# Side-chain swaps in a minibinder against an Aha1-like domain

The target is an Activator of Hsp90 ATPase homologue 1/2-like C-terminal domain-containing protein from Actinomycetes.

Target sequence: MNPTPTGRLSGNDLVLTRTFRAPIGAVWASITESDRTARWFGPWQGEAAPGGAIKVQMVLEQGEPWIDMVIAACEPPRRLVVSAGAGAESWHLELMLTETAGVTELRFIQHLTGTENVGEVGPGWEFYLDALVAARENRPAPVFDDYYPAQKSHFEAQR

Starting binder, 90 residues: SLEEKAERIIELVKEGLSIEELKREVEKVVKGLSKEERVEVLSEVGRHAEDLDLETFMQLKKILYGPDNNYLVFILYHMLKMEGRALRRR

This is the structural model for those sequences.
């Protein structure tokens, strides 16, 4: 019925993990190649190198708005660090991949600056990581209304 | 103007109306607007409403767009809020 939240607050970090029965290169492609990110998040364009700016188009939203991101680090196939937003209000996001015995673990980390509402961002990333899993498995995307506000208290209780 | 309509919606949100009252008043403000104009109005509300939480934003989106999936609502809401805060700090 409703998905079970998995995320944990660890120090100033919001940490979520997912596993994939797939090689690390395939999972890396799902999070970095525009045709693949289009399936769960949005296509993007721009300079995909450290210090580079990209724009992600939210094609599934009315108006198809663009969001700006900056690549802070890109270490294929293991680590991607991006920021999204403006100045001190920016989100600081890190994705790390580790493969063991044919299973790849994605570790998603939002490095919290103190301005974030964890009851909102926690369920948001649970949803998008489940959307990534669903896209890789050719299943229908999850429904955001099943995550928020239902999962809000899970994250708020960890403060 | 669309900006004036957004300002009116921001005022309505602050009034603490019931969901049904908010829907009725917002529908009056946006009556006759195209889908594109409603996107612009919602975007202006998201940028400039300082006390707007995600739950209320989702309600406004449903009023303006009609029932739809909320696939991108989390990202849309947060990016608009960040944009608005950045503009106000200038």
């Amino acid at each position: 019925m409703n998905p079970t939240p998995t995320g944990r607050l660890s120090g100033n970090d919001l940490v979520l993990t997912r596993t994939f029965r797939a090689p690390i290169g395939a999972v890396w492609a799902s999070i970095t190649e525009s045709d693949r990110t289009a399936r769960w998040f949005g296509p993007w364009q721009g300079e995909a190198a450290p210090g580079g700016a990209i724009k992600v188009q939210m094609v599934l939203e009315q108006g198809e708005p663009w969001i700006d991101m900056v690549i802070a680090a890109c270490e294929p196939p293991r680590r991607l660090v991006v920021s999204a937003g403006a100045g001190a209000e920016s989100w600081h996001l890190e994705l790390m991949l580790t493969e063991t015995a044919g299973v790849t673990e994605l570790r998603f980390i939002q490095h919290l600056t103190g301005t974030e509402n964890v009851g909102e961002v926690g369920p948001g990333w649970e949803f998008y990581l489940d959307a990534l899993v669903a896209a890789r498995e050719n299943r229908p995307a999850p429904v955001f209304d099943d995550y928020y506000p239902a999962q809000k208290s899970h994250f708020e209780a960890q403060r | 103007s669309l900006e004036e309509k957004a300002e009116r919606i921001i005022e309505l949100v602050k009034e603490g109306l019931s969901i049904e009252e908010l829907k009725r008043e917002v529908e009056k403000v946006v009556k006759g607007l195209s889908k594109e104009e409603r996107v612009e109005v919602l975007s202006e509300v998201g940028r400039h409403a300082e006390d707007l939480d995600l739950e209320t934003f989702m309600q406004l989106k449903k009023i303006l767009y009609g029932p739809d999936n909320n696939y991108l609502v989390f990202i849309l809401y947060h990016m608009l809020k960040m944009e608005g805060r950045a503009l106000r700090r200038r």

The target site has a hydrophobic core, including Trp91, Tyr128 and Phe144, bordered by acidic Glu61, Glu89, Glu120 and Asp145. The binder meets it mainly with helices 4 and 5 and their connecting loop.

All structures and binding effects here are computed estimates, not measurements. Each candidate makes swaps in the template, the best binder so far.

## 1. Asp53 to Ala, Leu54 to Val, Phe74 to Tyr

Does this candidate gain or lose affinity? It is predicted to lose a great deal, so the starting design remains the template.

Binder Phe74 sits among target Trp91, Trp125 and Tyr128, where an added hydroxyl may be hard to bury. Binder Leu54 rests against target Phe144 and Tyr148, while Asp53 is peripheral. The candidate has no reliable docked structure, and no swap can be blamed alone.

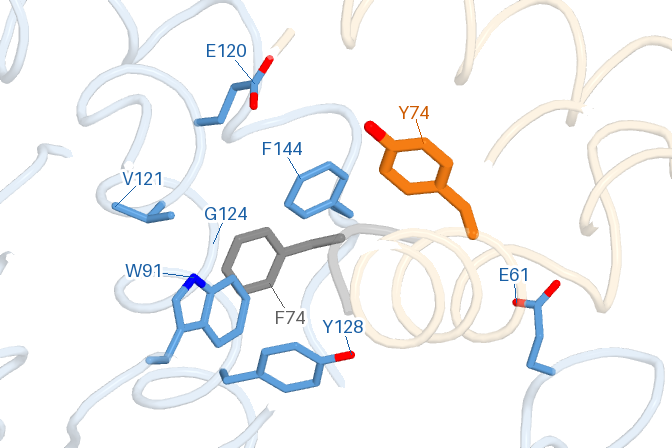
Phe74 to Tyr overlaid on the template's pose, with the old side chain gray, the new one orange and target residues, including Trp91 and Tyr128, blue. Each close-up shows one of several predicted models, with close polar atoms joined by dashes; the text counts only contacts that most of the models share.

## 2. Leu72 to Glu, Val73 to Lys

Does this pair enhance affinity? No, predicted affinity is greatly diminished.

Binder Leu72, in the connecting loop, touches target Met58, Leu60, Glu61 and Tyr128. Glutamate adds hydrogen bonds but brings a negative charge near target Glu61. Binder residue 73 trades contact with target Phe144 for a salt bridge to Asp145. Repulsion and lost packing may outweigh the new bonds.

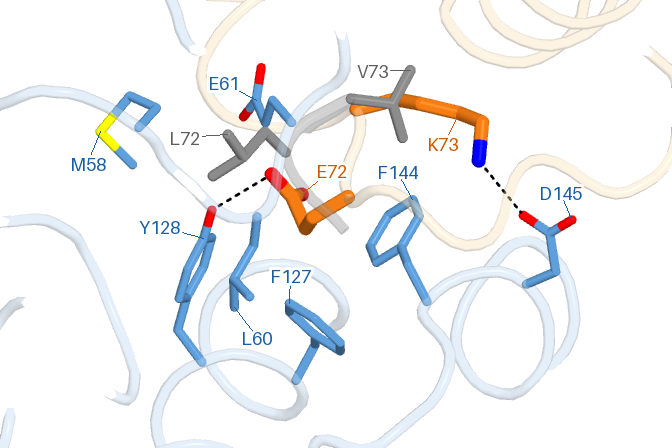
Leu72 to Glu and Val73 to Lys, with target Glu61, Phe144 and Asp145.

## 3. Leu72 to Arg, Tyr77 to Asp

Put plainly, do these swaps help or harm? They harm predicted binding badly.

The original leucine lies against target Leu60 and Tyr128, and the tyrosine grazes target Glu120. Arginine may be costly to bury, and aspartate may repel that glutamate, but no dependable pose shows either effect.

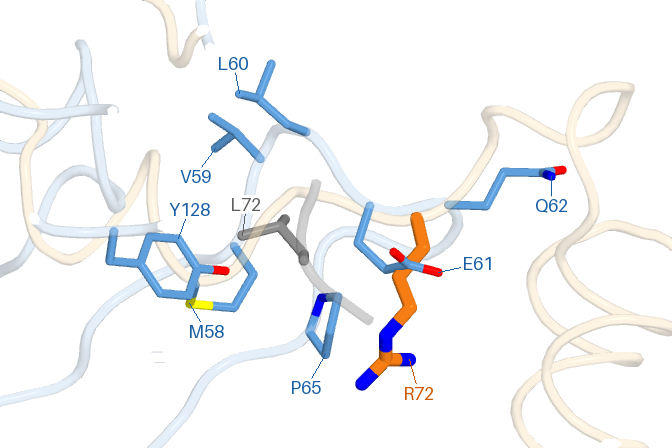
Leu72 to Arg overlaid on the template's pose, near target Leu60, Glu61 and Tyr128.

## 4. Asn70 to Ile, Tyr71 to Ser, Phe74 to Asp

Would I regret ordering this candidate? Probably, as modelled binding gets far worse.

In the template, Asn70 hydrogen-bonds to target Asp145, and both aromatic rings touch target Tyr128. The candidate cannot be placed with confidence. Putting a charge into the hydrophobic core at binder position 74 is a likely contributor.

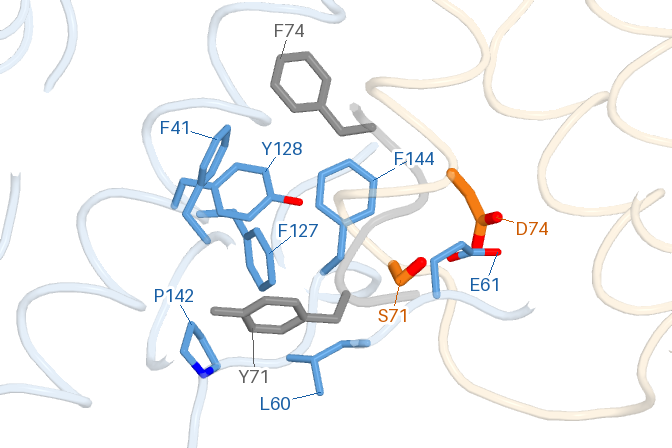
Tyr71 to Ser and Phe74 to Asp overlaid on the template's pose, with target Leu60, Tyr128 and Phe144.

## 5. Leu54 to Ala, Leu72 to Tyr

Does this pair help or hurt? It helps predicted binding, and the candidate becomes the template.

Unlike the leucine, binder Tyr72 makes backbone hydrogen bonds with target Leu60 and Gln62. It also reaches target Phe127 and Phe144 and bonds to the backbone of Pro142. Binder Ala54 no longer reaches target Phe144, so the gain plausibly comes from the loop.

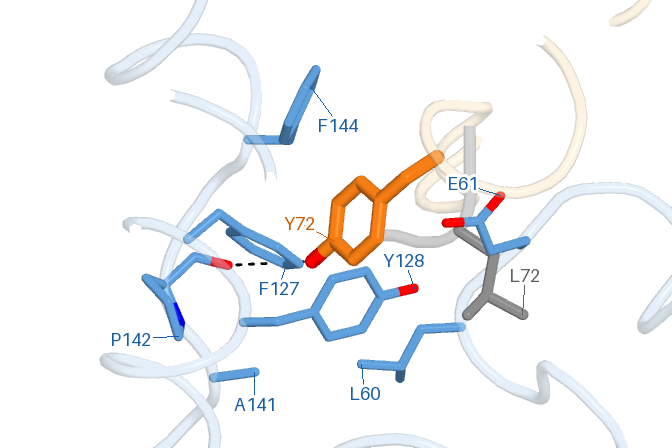
Leu72 to Tyr, with target Leu60, Phe127, Pro142 and Phe144.

## 6. Glu55 to Asp, Asn69 to Val, Leu76 to Ala

Are these swaps predicted to strengthen or weaken binding? They weaken it sharply in the model.

Binder Glu55 lies against target Tyr148 and Pro149, binder Asn69 hydrogen-bonds to target Gln62, and binder Leu76 touches target Pro65. Shorter side chains and a missing amide could undo these contacts, though the new arrangement is uncertain.

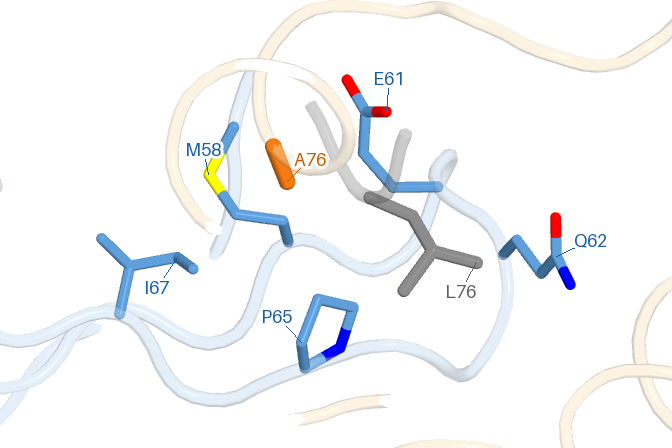
Leu76 to Ala, with target Glu61, Pro65 and Ile67.

## 7. Tyr65 to Glu, Arg85 to Thr

Is affinity gained or lost here? Much is predicted to be lost.

Binder Tyr65 leans on target Gln62, and binder Arg85 forms a salt bridge with target Glu89. Threonine cannot supply that charge, and glutamate adds acid near an acidic target loop. Either could matter, but no trustworthy complex emerges.

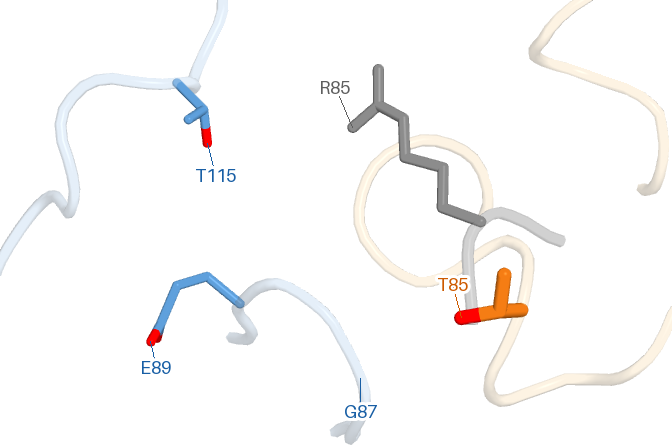
Arg85 to Thr, with target Gly87, Glu89 and Thr115.

## 8. Ala54 to Leu

Does this swap enhance affinity? Yes, predicted affinity is enhanced, making this the template.

Leucine keeps alanine's contacts with target Glu120 and Tyr148 and also reaches Phe144, probably filling space that alanine leaves open. The template now differs from the start only by Tyr72, which ties the earlier gain to that swap.

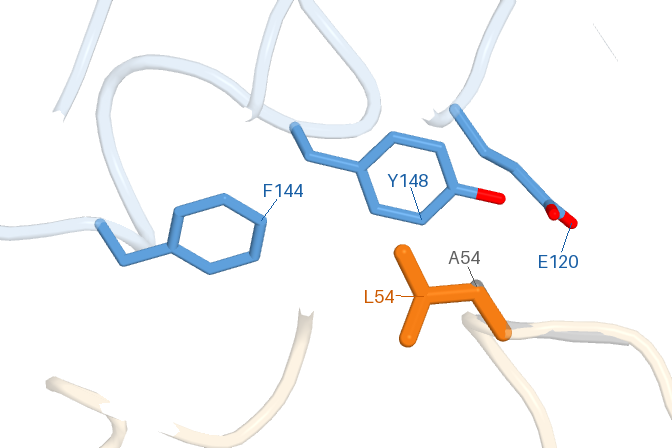
Ala54 to Leu, with target Glu120, Phe144 and Tyr148.

## 9. Tyr77 to Arg

Does arginine here help or harm? It harms computed binding severely.

Binder Tyr77 rests against target Glu120 in this template. Arginine might seem a natural partner for that acid, yet the candidate finds no convincing pose. The contacts do not explain so large a loss.

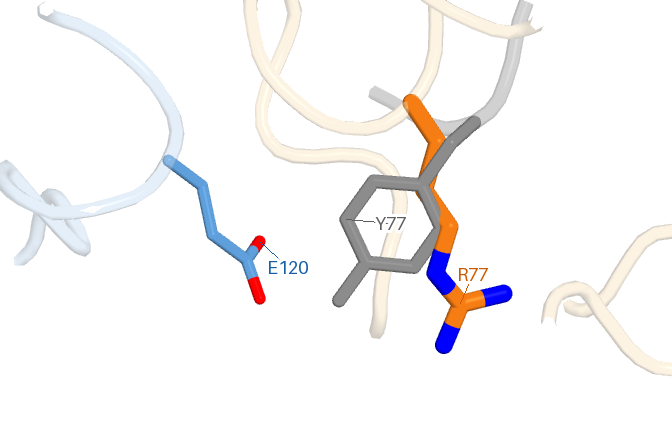
Tyr77 to Arg, beside target Glu120.

## 10. Tyr71 to Val

Is this a swap I would regret ordering? Not really, as predicted binding is about unchanged. The template keeps Tyr71.

Valine loses the contacts with target Trp40 and Phe127 but still touches Leu60 and keeps the backbone hydrogen bond to Tyr128. New hydrogen bonds from binder Asp68 and Asn69 may compensate.

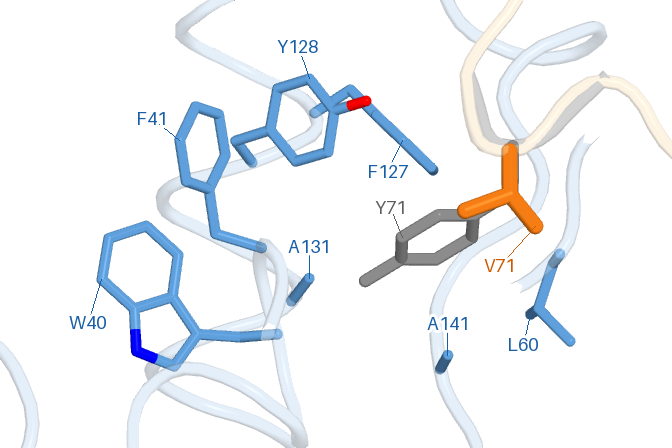
Tyr71 to Val, with target Trp40, Leu60 and Tyr128.

## 11. Ile75 to Leu

Does this swap help or hurt? Neither, by the prediction, so Ile75 stays.

Both isomers nestle against target Phe41, Ile67, Trp91 and Tyr128, and only the contact with target Met58 disappears. Similar hydrophobic bulk seems sufficient.

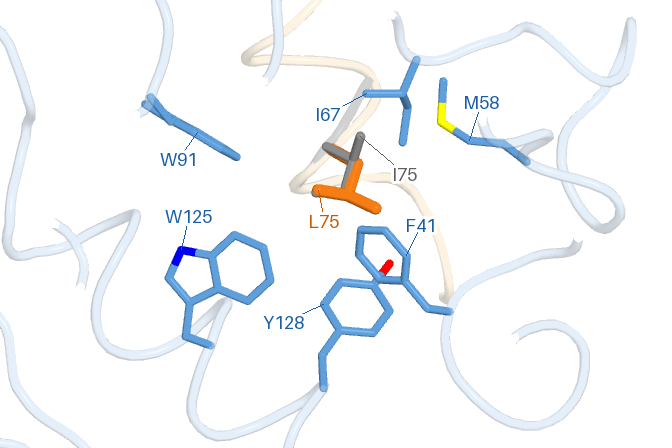
Ile75 to Leu, with target Met58, Ile67 and Trp91.

## 12. Glu55 to Ala, Lys81 to Tyr

Should this pair strengthen or weaken binding? It is predicted to weaken it greatly.

Binder residue 55 only brushes target Tyr148 before and after, and residue 81 makes no lasting contact. The binder shifts, and its Lys61 loses a salt bridge to target Glu61. The local contacts leave the cause unclear.

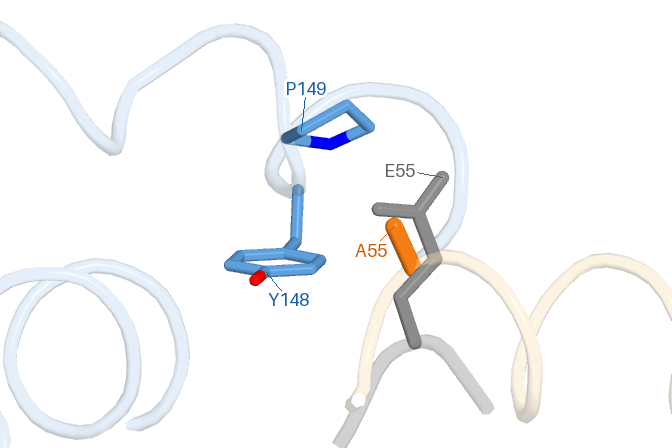
Glu55 to Ala, with target Tyr148 and Pro149.

## 13. Tyr65 to Asp, Phe74 to Asp, Met79 to Leu

Does this trio gain or lose affinity? It loses heavily in the prediction, leaving no credible pose.

Binder Tyr65 touches target Gln62, while binder Phe74 and Met79 both meet target Trp91. Replacing the core ring with aspartate is again a suspect, although its effect is not isolated.

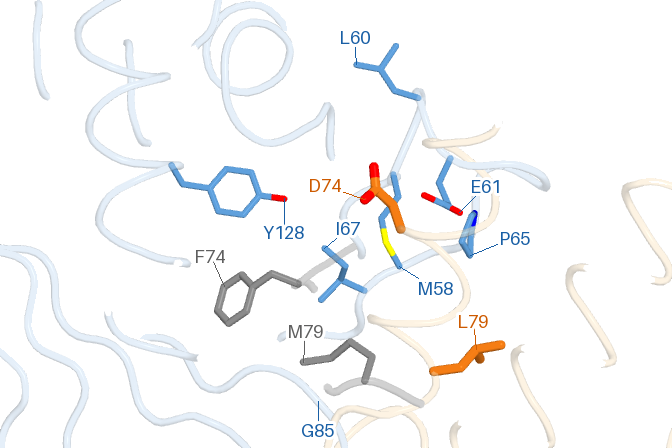
Phe74 to Asp and Met79 to Leu overlaid on the template's pose, with target Glu61, Ile67 and Tyr128.

## 14. Ser18 to Pro, Tyr65 to Phe, Tyr72 to Ser

Is affinity enhanced over the template? Yes, modelled affinity rises, and all three swaps carry forward.

In the outgoing template, Tyr72 lies against target Phe41 and Met58 through Glu61. Serine instead pairs its backbone with target Leu60 and Gln62 and hydrogen-bonds to Glu61. Binder Phe65 still touches target Gln62, and binder Pro18 has no stable target contact. A better loop fit is plausible, but the credit belongs to the set.

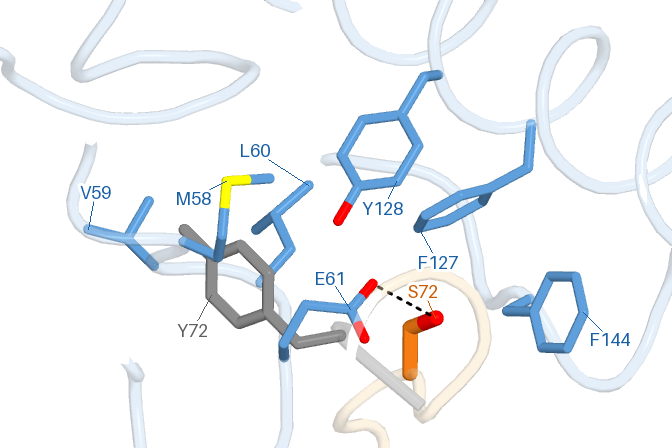
Tyr72 to Ser, with target Leu60, Glu61, Phe127 and Phe144.

## 15. Phe74 to Ile, Met79 to Trp

Simply put, does this pair help or harm? It harms predicted binding, so the template stands.

Binder Ile74 loses phenylalanine's contacts with target Trp91, Val121, Trp125 and Tyr128. Binder Trp79 keeps target Ala84 and Trp91 and adds Ile67 and Asp68, which may not make up for a less well filled core.

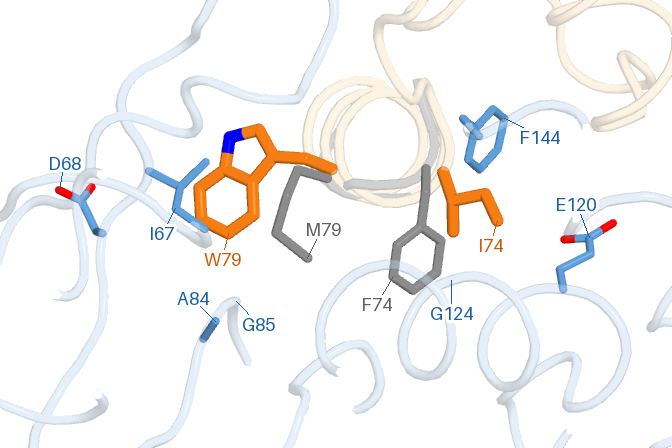
Phe74 to Ile and Met79 to Trp, with target Ile67, Ala84, Gly124 and Phe144.

## What does this target want from a binder?

Candidate 14 is best overall and is predicted to bind far better than the start. Its net swaps are Ser18 to Pro, Tyr65 to Phe and Leu72 to Ser.

Final sequence: SLEEKAERIIELVKEGLPIEELKREVEKVVKGLSKEERVEVLSEVGRHAEDLDLETFMQLKKILFGPDNNYSVFILYHMLKMEGRALRRR

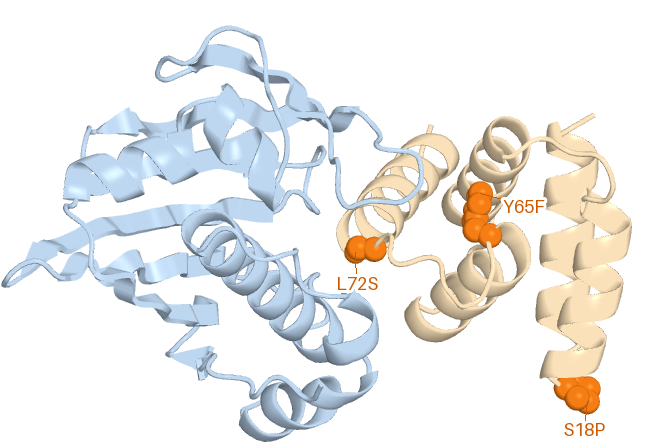
The final complex, with the target pale blue, the binder pale orange and side chains that differ from the start as orange spheres.

The predictions favor a hydrophobic face of binder Phe74, Ile75 (or leucine) and Met79 around target Trp91, with binder Leu54 long enough to reach target Phe144. In the binder's loop, they favor an uncharged hydrogen-bonding residue at 72, tyrosine or serine, while 71 tolerates valine. At the rim, the best binder pairs its Lys61 and Lys62 with target Asp145, and its Arg85 and Arg89 with target Glu89.

The predictions disfavor arginine at binder position 77. On the less direct evidence of combined swaps, they also argue against a charge at 72, an acid at 65, shortening Glu55 or replacing Phe74.